# Fitting a helical minibinder to bacterial GlcG

Target, the bacterial protein GlcG: MTSISLTAAVTIAEHAVAFGVEHGYDPLTVAVLDPGGHPVVLHRQDGSGILRPDIATAKAWGVLGLGVPNREIARRAAAAPAFFTSVAVLAQGRILDVPGGVFVRAESGTLLGAVGVTGAATSAEDELAAIAGIRAAGLVPETGAPST

Starting binder, 93 residues: SKNEKVAFLLEWLVLVLRFIERRFGVEGLEKFIEELEKAGEEGKGYEEIKKLLEEIKEYLKEEFSKKGLSKLAEEAVAKAVDHLKEDVKEVLN

Computed backbone of the complex, before any changes:
Amino acid sequence: MTSISLTAAVTIAEHAVAFGVEHGYDPLTVAVLDPGGHPVVLHRQDGSGILRPDIATAKAWGVLGLGVPNREIARRAAAAPAFFTSVAVLAQGRILDVPGGVFVRAESGTLLGAVGVTGAATSAEDELAAIAGIRAAGLVPETGAPST
Amino acid sequence: SKNEKVAFLLEWLVLVLRFIERRFGVEGLEKFIEELEKAGEEGKGYEEIKKLLEEIKEYLKEEFSKKGLSKLAEEAVAKAVDHLKEDVKEVLN
């Protein structure tokens, strides 16, 4: 498999939302993109705001576009904020420097796509929902976070 | 160290050049990527890095124009390089 299947993408989105409901999060929006950055699934919970689809998509697209995990984007943006702002303009706003954009890999290590989540009280919570969804699909999340 | 901070900044630009290559189909960036990596590894001074960054900026502006990309995109890439140049200057000066 060289790209995430629709079935796997739906599983990710459903379980990310379920994780949010279980943990009392505000309404989520979940975007799942293939390795080329094309949308496969978008789930917007009732009550999730109208900007959330663009935000969720940008979180996933940015990690695919730059080829580095979301937390690495955040670290680099903090080191060169004016540079990052100009890069974000070049990317038409589809790169964000906060958690919630997570690579999806097969057990083999093959990149299958990326997930973006937004809507929780914190972007770290967005990331947890993404991780939960990816694991529920039997796939491997990659965030660039230091090991816990 | 100052050299490690500069190398980190230049690596950031390398990531952006690879993004530009993939998304806009800009060719000929391999030489600049190699020069950026070498400049970081060797701890080159600001004047050498400045010259390299100016060359990269002008190359990208020309390639964006040839491909018919928007003036906003041309300006964004030029500003990105200028901001990075200032970041490097601040570290080394």

The site on GlcG is largely helical. Target residues F83, V87, V89 and L90 form a nonpolar surface that extends toward W61, L66 and V68, while R76 offers a positive charge on a long aliphatic stem. The binder meets it mainly with helices 1 and 4.

All structures and binding effects here are model predictions, which experiments might not bear out. Each variant is compared with the parent, the best design so far, and edits always refer to the binder.

## 1. V77A

Binder V77, in helix 4, has no consistent contact with the target. Trimming it to alanine is predicted to be tolerated, without gain, and the parent stays. The alanine only grazes target L90, so the position probably contributes little directly.

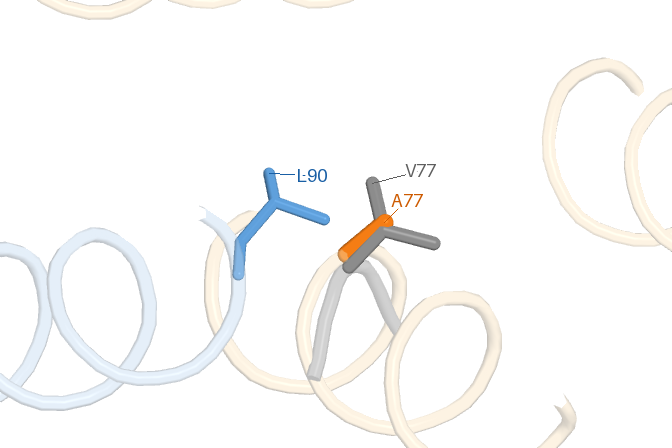
V77A beside target L90, with the old side chain gray, the new one orange and the target blue. Each close-up shows one of several predicted models, with close polar atoms joined by dashes; the text counts only contacts that most of the models share.

## 2. L15M and H83I

Binder L15, in helix 1, lies against target V68 and R76; binder H83, in helix 4, meets target A82 and F83. The variant scores far below the parent and is dropped. Both replacements keep those partners, but binder L13 loses target F83 while binder V77 gains target L90. Branched isoleucine may disturb the fit around F83, although neither edit is isolated.

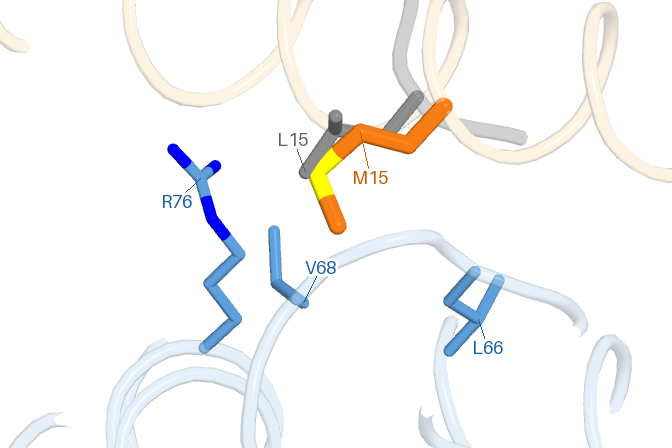
L15M with target L66, V68 and R76.

## 3. W12F

Binder W12, in helix 1, sits among target L66, R76, F83 and F84 and hydrogen-bonds to the R76 backbone. Phenylalanine is predicted to strengthen binding, and this variant becomes the parent.

The smaller ring gives up the hydrogen bond and L66 but keeps the other partners, and binder L9 now reaches target A79. A more compact aromatic group may let the helix settle well enough to outweigh the lost bond.

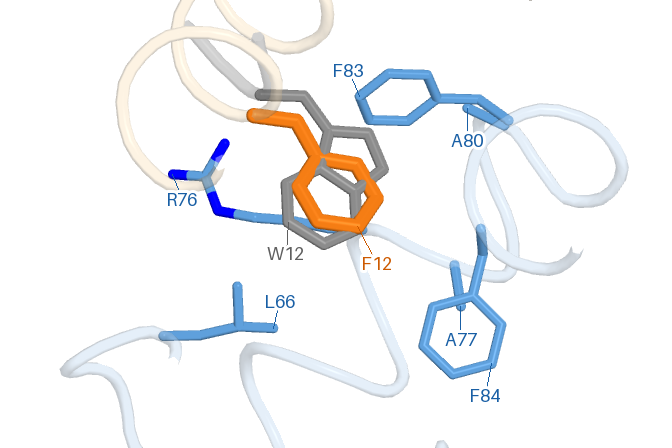
W12F among target L66, R76, F83 and F84.

## 4. F8L and F19Y

In helix 1, binder F8 touches target R75, R76 and A79, and binder F19 touches target W61, G65, L90 and A91. The predicted effect is negative, so neither edit is kept. Leucine retains only the backbone hydrogen bond to R76, tyrosine loses L90 and A91, and binder L9 leaves A79. Reduced nonpolar coverage at either position could be responsible.

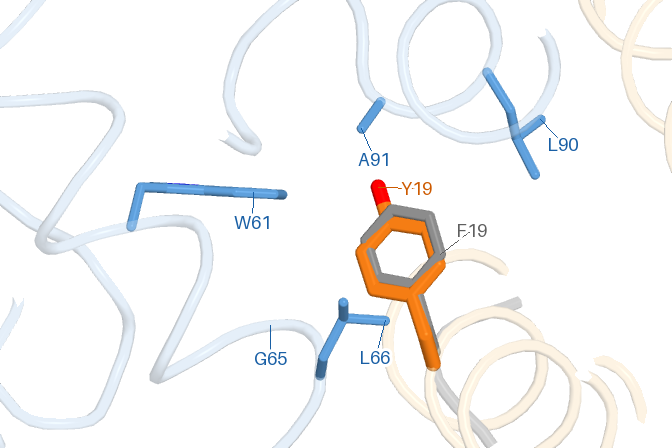
F19Y with target W61, G65, L66, L90 and A91.

## 5. E11W and L84Y

Binder E11, in helix 1, forms a salt bridge with target R76, and binder L84, in helix 4, rests on target F83. The pair is predicted to be very damaging and is discarded.

Tryptophan spreads over target V68, E72 and R76, and tyrosine stays on F83. Among other rearrangements, binder L15 loses R76 and binder H83 loses F83. The missing charge pair and crowding around F83 are both plausible causes.

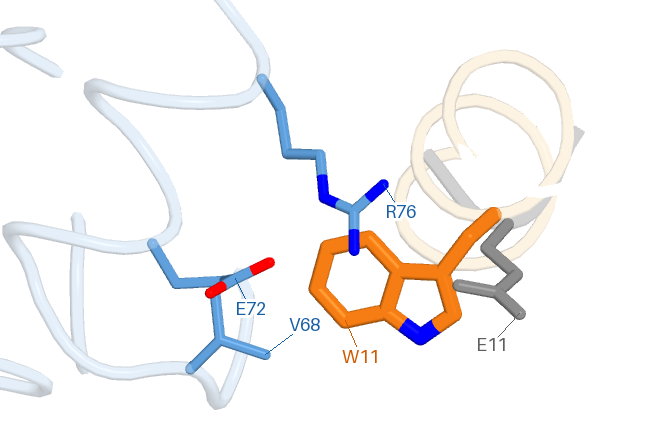
E11W with target V68, E72 and R76.

## 6. H83Y

Binder H83 leans against target A82 and F83. With tyrosine there, the variant scores about level with the parent, which is retained. The partners are unchanged, suggesting that one flat ring can stand in for another.

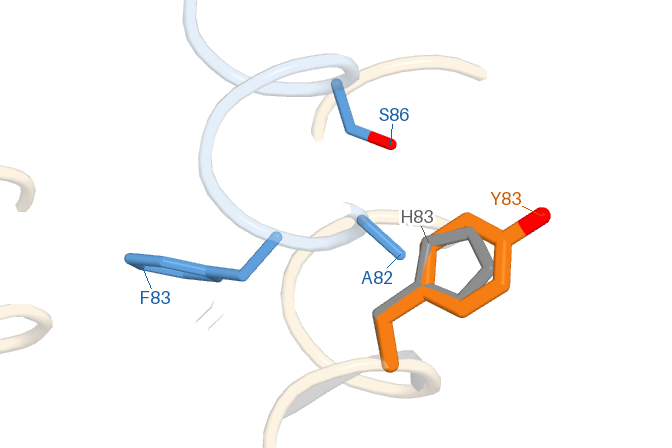
H83Y beside target A82, F83 and S86.

## 7. R22Q

Binder R22, in helix 1, hydrogen-bonds to the backbone of target G65. The predicted effect of glutamine is roughly neutral, and arginine stays. Glutamine merely brushes G65, so the bond is probably worth little, as is common where water competes for polar groups.

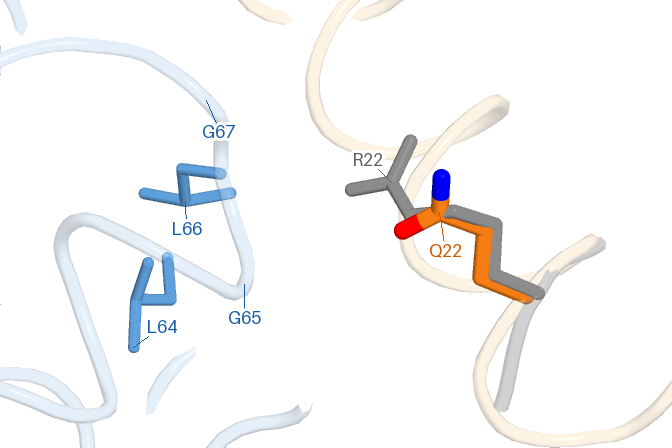
R22Q near target L64, G65, L66 and G67.

## 8. F12L

Binder F12 nestles against target R76, F83 and F84. Leucine is predicted to weaken binding greatly and is rejected. It reaches the same residues, but binder F8 loses its backbone hydrogen bond to R76, and binder L9 and L13 lose target A79 and F83, respectively. The ring seems to help seat the surrounding helix.

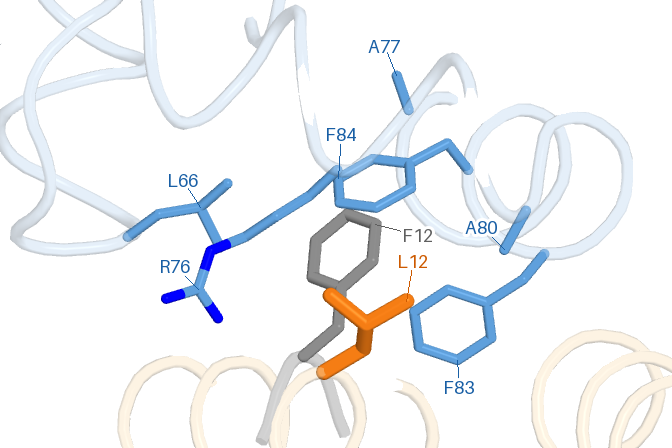
F12L among target L66, R76, F83 and F84.

## 9. A80W

Binder A80, in helix 4, touches target F83. The tryptophan variant scores far below the parent and is set aside. The indole reaches target S86 and L90 as well as F83, so lost contact does not explain the result. It may simply be too bulky and rigid for the gap.

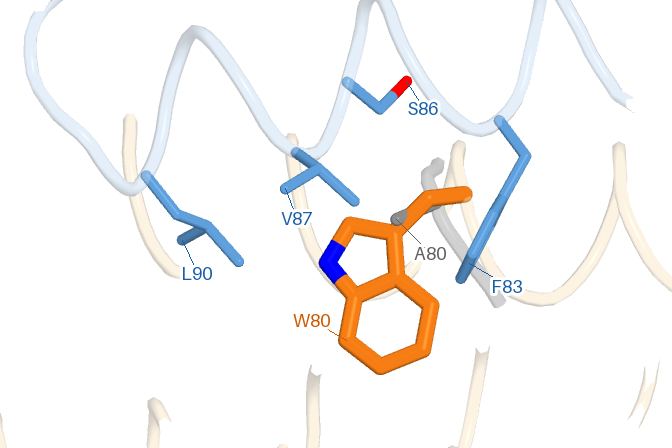
A80W with target F83, S86, V87 and L90.

## 10. V16N

Binder V16, in helix 1, faces target F83 and V87. The predicted effect of asparagine is strongly negative, and valine remains. Both contacts persist, which points to chemistry: an amide buried between nonpolar side chains probably sheds water without finding replacement hydrogen bonds.

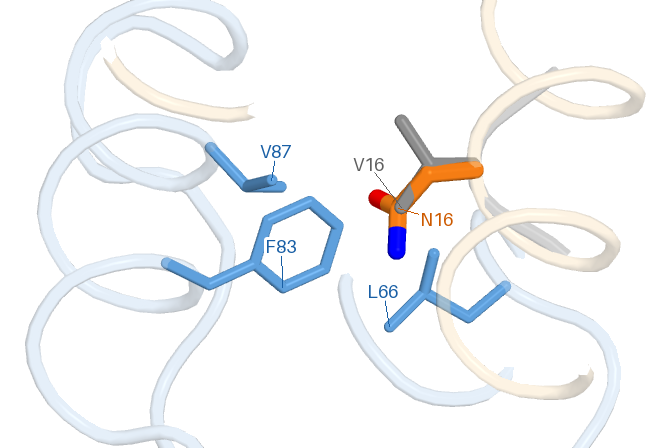
V16N with target L66, F83 and V87.

## 11. F12L and L15F

Binder F12 contacts target R76, F83 and F84, while binder L15 contacts target V68 and R76. Changing both is predicted to be severely damaging, and the parent stands. The binder cannot be placed reliably, leaving no new contacts to interpret. F12L alone already carries a large penalty, so the effect of L15F is unknown.

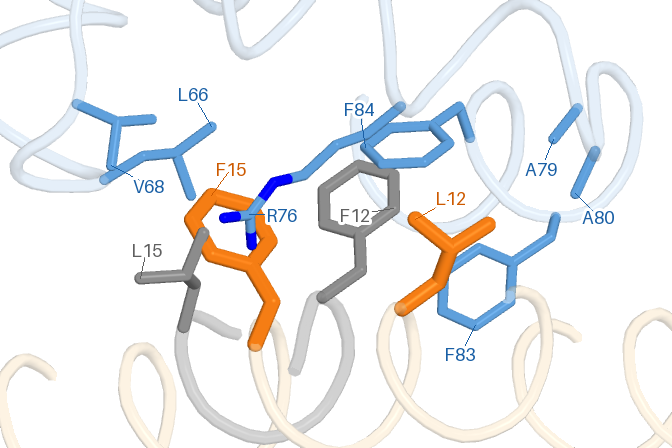
F12L and L15F with target L66, V68, R76, F83 and F84.

## 12. F12I

Isoleucine replaces the binder ring that meets target R76, F83 and F84. This variant scores far below the parent and is dropped. Those partners remain, but the losses elsewhere include both polar links to R76, from binder F8 and E11. Taken with tryptophan and leucine, this suggests that position 12 suits a flat ring of moderate size.

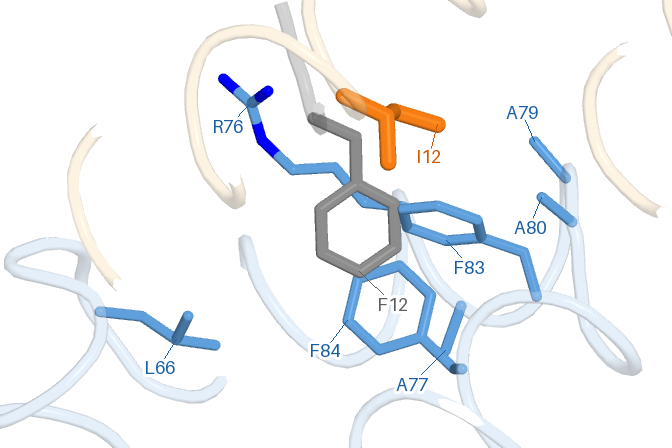
F12I among target L66, R76, A79, F83 and F84.

## 13. L15M and R23Y

Binder L15 adjoins target V68 and R76, whereas binder R23, further along helix 1, has no stable partner. The pair is predicted to be tolerated, with no advantage, and is not adopted.

Methionine keeps leucine's contacts, tyrosine reaches target W61, and binder F19 gains target L66. This casts suspicion on H83I in variant 2, though the parents differ and R23Y could mask a cost of methionine.

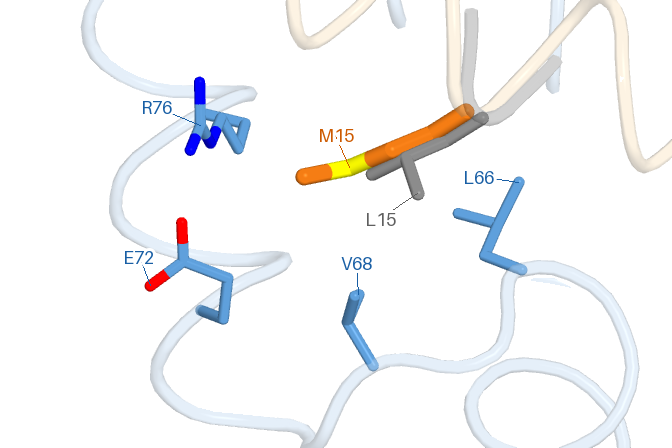
L15M with target L66, V68, E72 and R76.

## 14. F24R and A76E

Binder F24, in helix 1, touches target L90, and binder A76, in helix 4, touches target V89 and L90. The predicted effect is about neutral, leaving the parent in place.

Arginine hydrogen-bonds to the L90 backbone, and glutamate bonds to target S86 while keeping alanine's partners. Binder I20, F64 and L72 lose their contacts, so polar gains may just offset nonpolar losses.

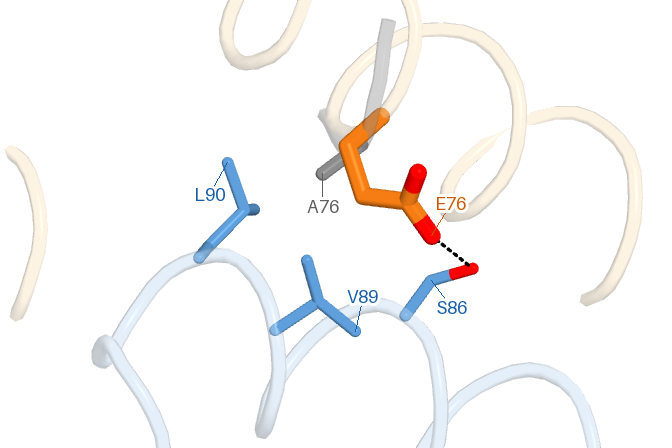
A76E with target S86, V89 and L90.

## 15. H83M and D87W

In helix 4, binder H83 meets target A82 and F83, and binder D87 meets target A80. Together the edits are predicted to weaken binding sharply, and both are discarded. Methionine keeps histidine's partners, but tryptophan leaves A80 and only skims target A79, which binder L9 loses. The large ring may fit poorly, but its share of the penalty is unresolved.

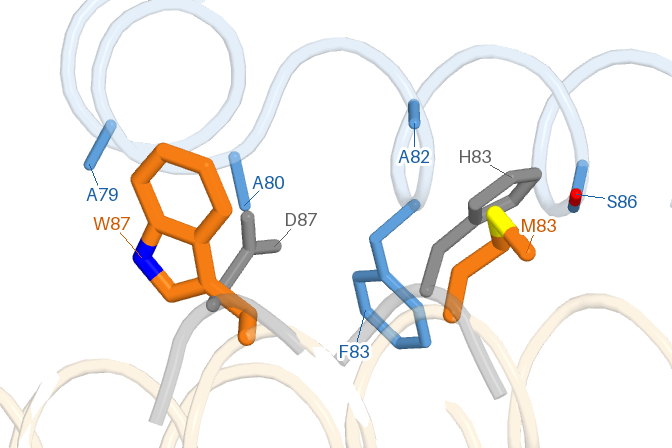
H83M and D87W with target A79, A80, A82, F83 and S86.

## 16. V77A and A80L

Binder V77 scarcely reaches target L90, and binder A80 touches target F83. This variant scores above the parent and replaces it, carrying both edits forward with W12F.

Leucine spans target F83, S86 and V87, the new alanine makes no lasting contact, and binder F12 loses target F84. Because V77A alone is neutral in the starting design, A80L is the likelier source of the gain, although the two may cooperate. Leucine plausibly fills a space that alanine leaves open and tryptophan overfills.

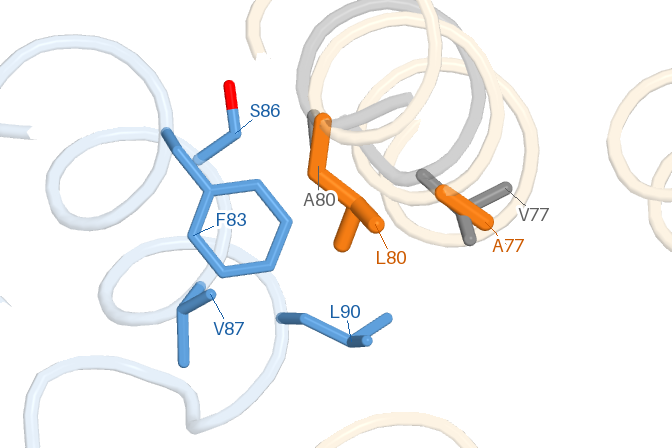
A80L and V77A with target F83, S86, V87 and L90.

## 17. L84M

Binder L84 rests against target F83. Methionine is predicted to be damaging and is not kept. It still touches F83, and binder R23 gains target W61, so the contacts offer no clear explanation. Ordering a more flexible side chain may carry a cost.

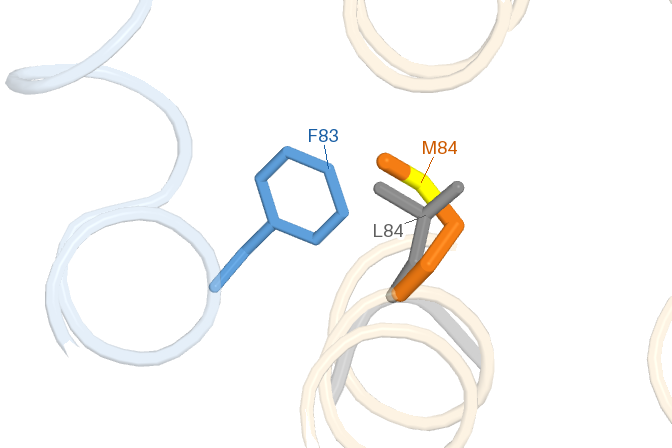
L84M against target F83.

## 18. H83Y and L84W

Binder H83 and L84 both contact target F83, and the histidine also meets target A82. The predicted effect is strongly negative, and the parent is retained. Tryptophan touches F83, tyrosine keeps only A82, and binder F12 gains target A80. Since H83Y alone is tolerated in an earlier parent, excess bulk at position 84 is the likelier cause.

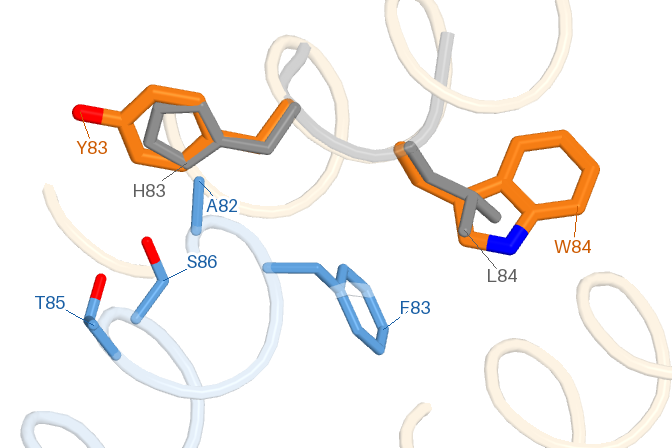
H83Y and L84W with target A82, F83, T85 and S86.

## The resulting design

The best design overall is variant 16, which carries W12F, V77A and A80L. It scores above the starting design, and its interface is confidently predicted.

Final sequence: SKNEKVAFLLEFLVLVLRFIERRFGVEGLEKFIEELEKAGEEGKGYEEIKKLLEEIKEYLKEEFSKKGLSKLAEEAAAKLVDHLKEDVKEVLN

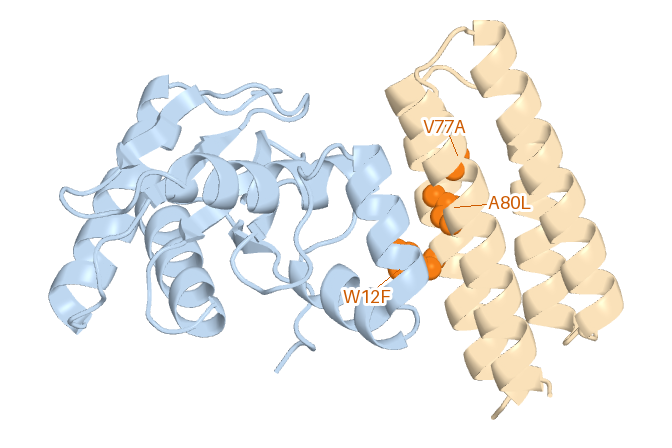
The final complex, with the target pale blue, the binder pale orange and the side chains changed by W12F, V77A and A80L as orange spheres.

## What GlcG wants from a binder

The predictions favor a close-fitting, mostly nonpolar collar around target F83, formed by binder positions 12, 13, 16, 80, 83 and 84. Among the residues tried, they prefer phenylalanine at 12, valine at 16, and leucine at 84 and at 80, the latter tested alongside alanine at 77. Histidine or tyrosine serves at 83.

They also favor keeping binder F8, E11 and L15 around target R76, and binder F19 against target W61 and L90, though this evidence comes from paired edits. Binder positions 22, 23, 24 and 76 appear more permissive and accept polar side chains.

The predictions argue against leucine or isoleucine at 12, a polar amide at 16, tryptophan at 80, and methionine or, probably, large rings at 84. On this surface, they reward side chains of matching size and shape more than added contacts or hydrogen bonds.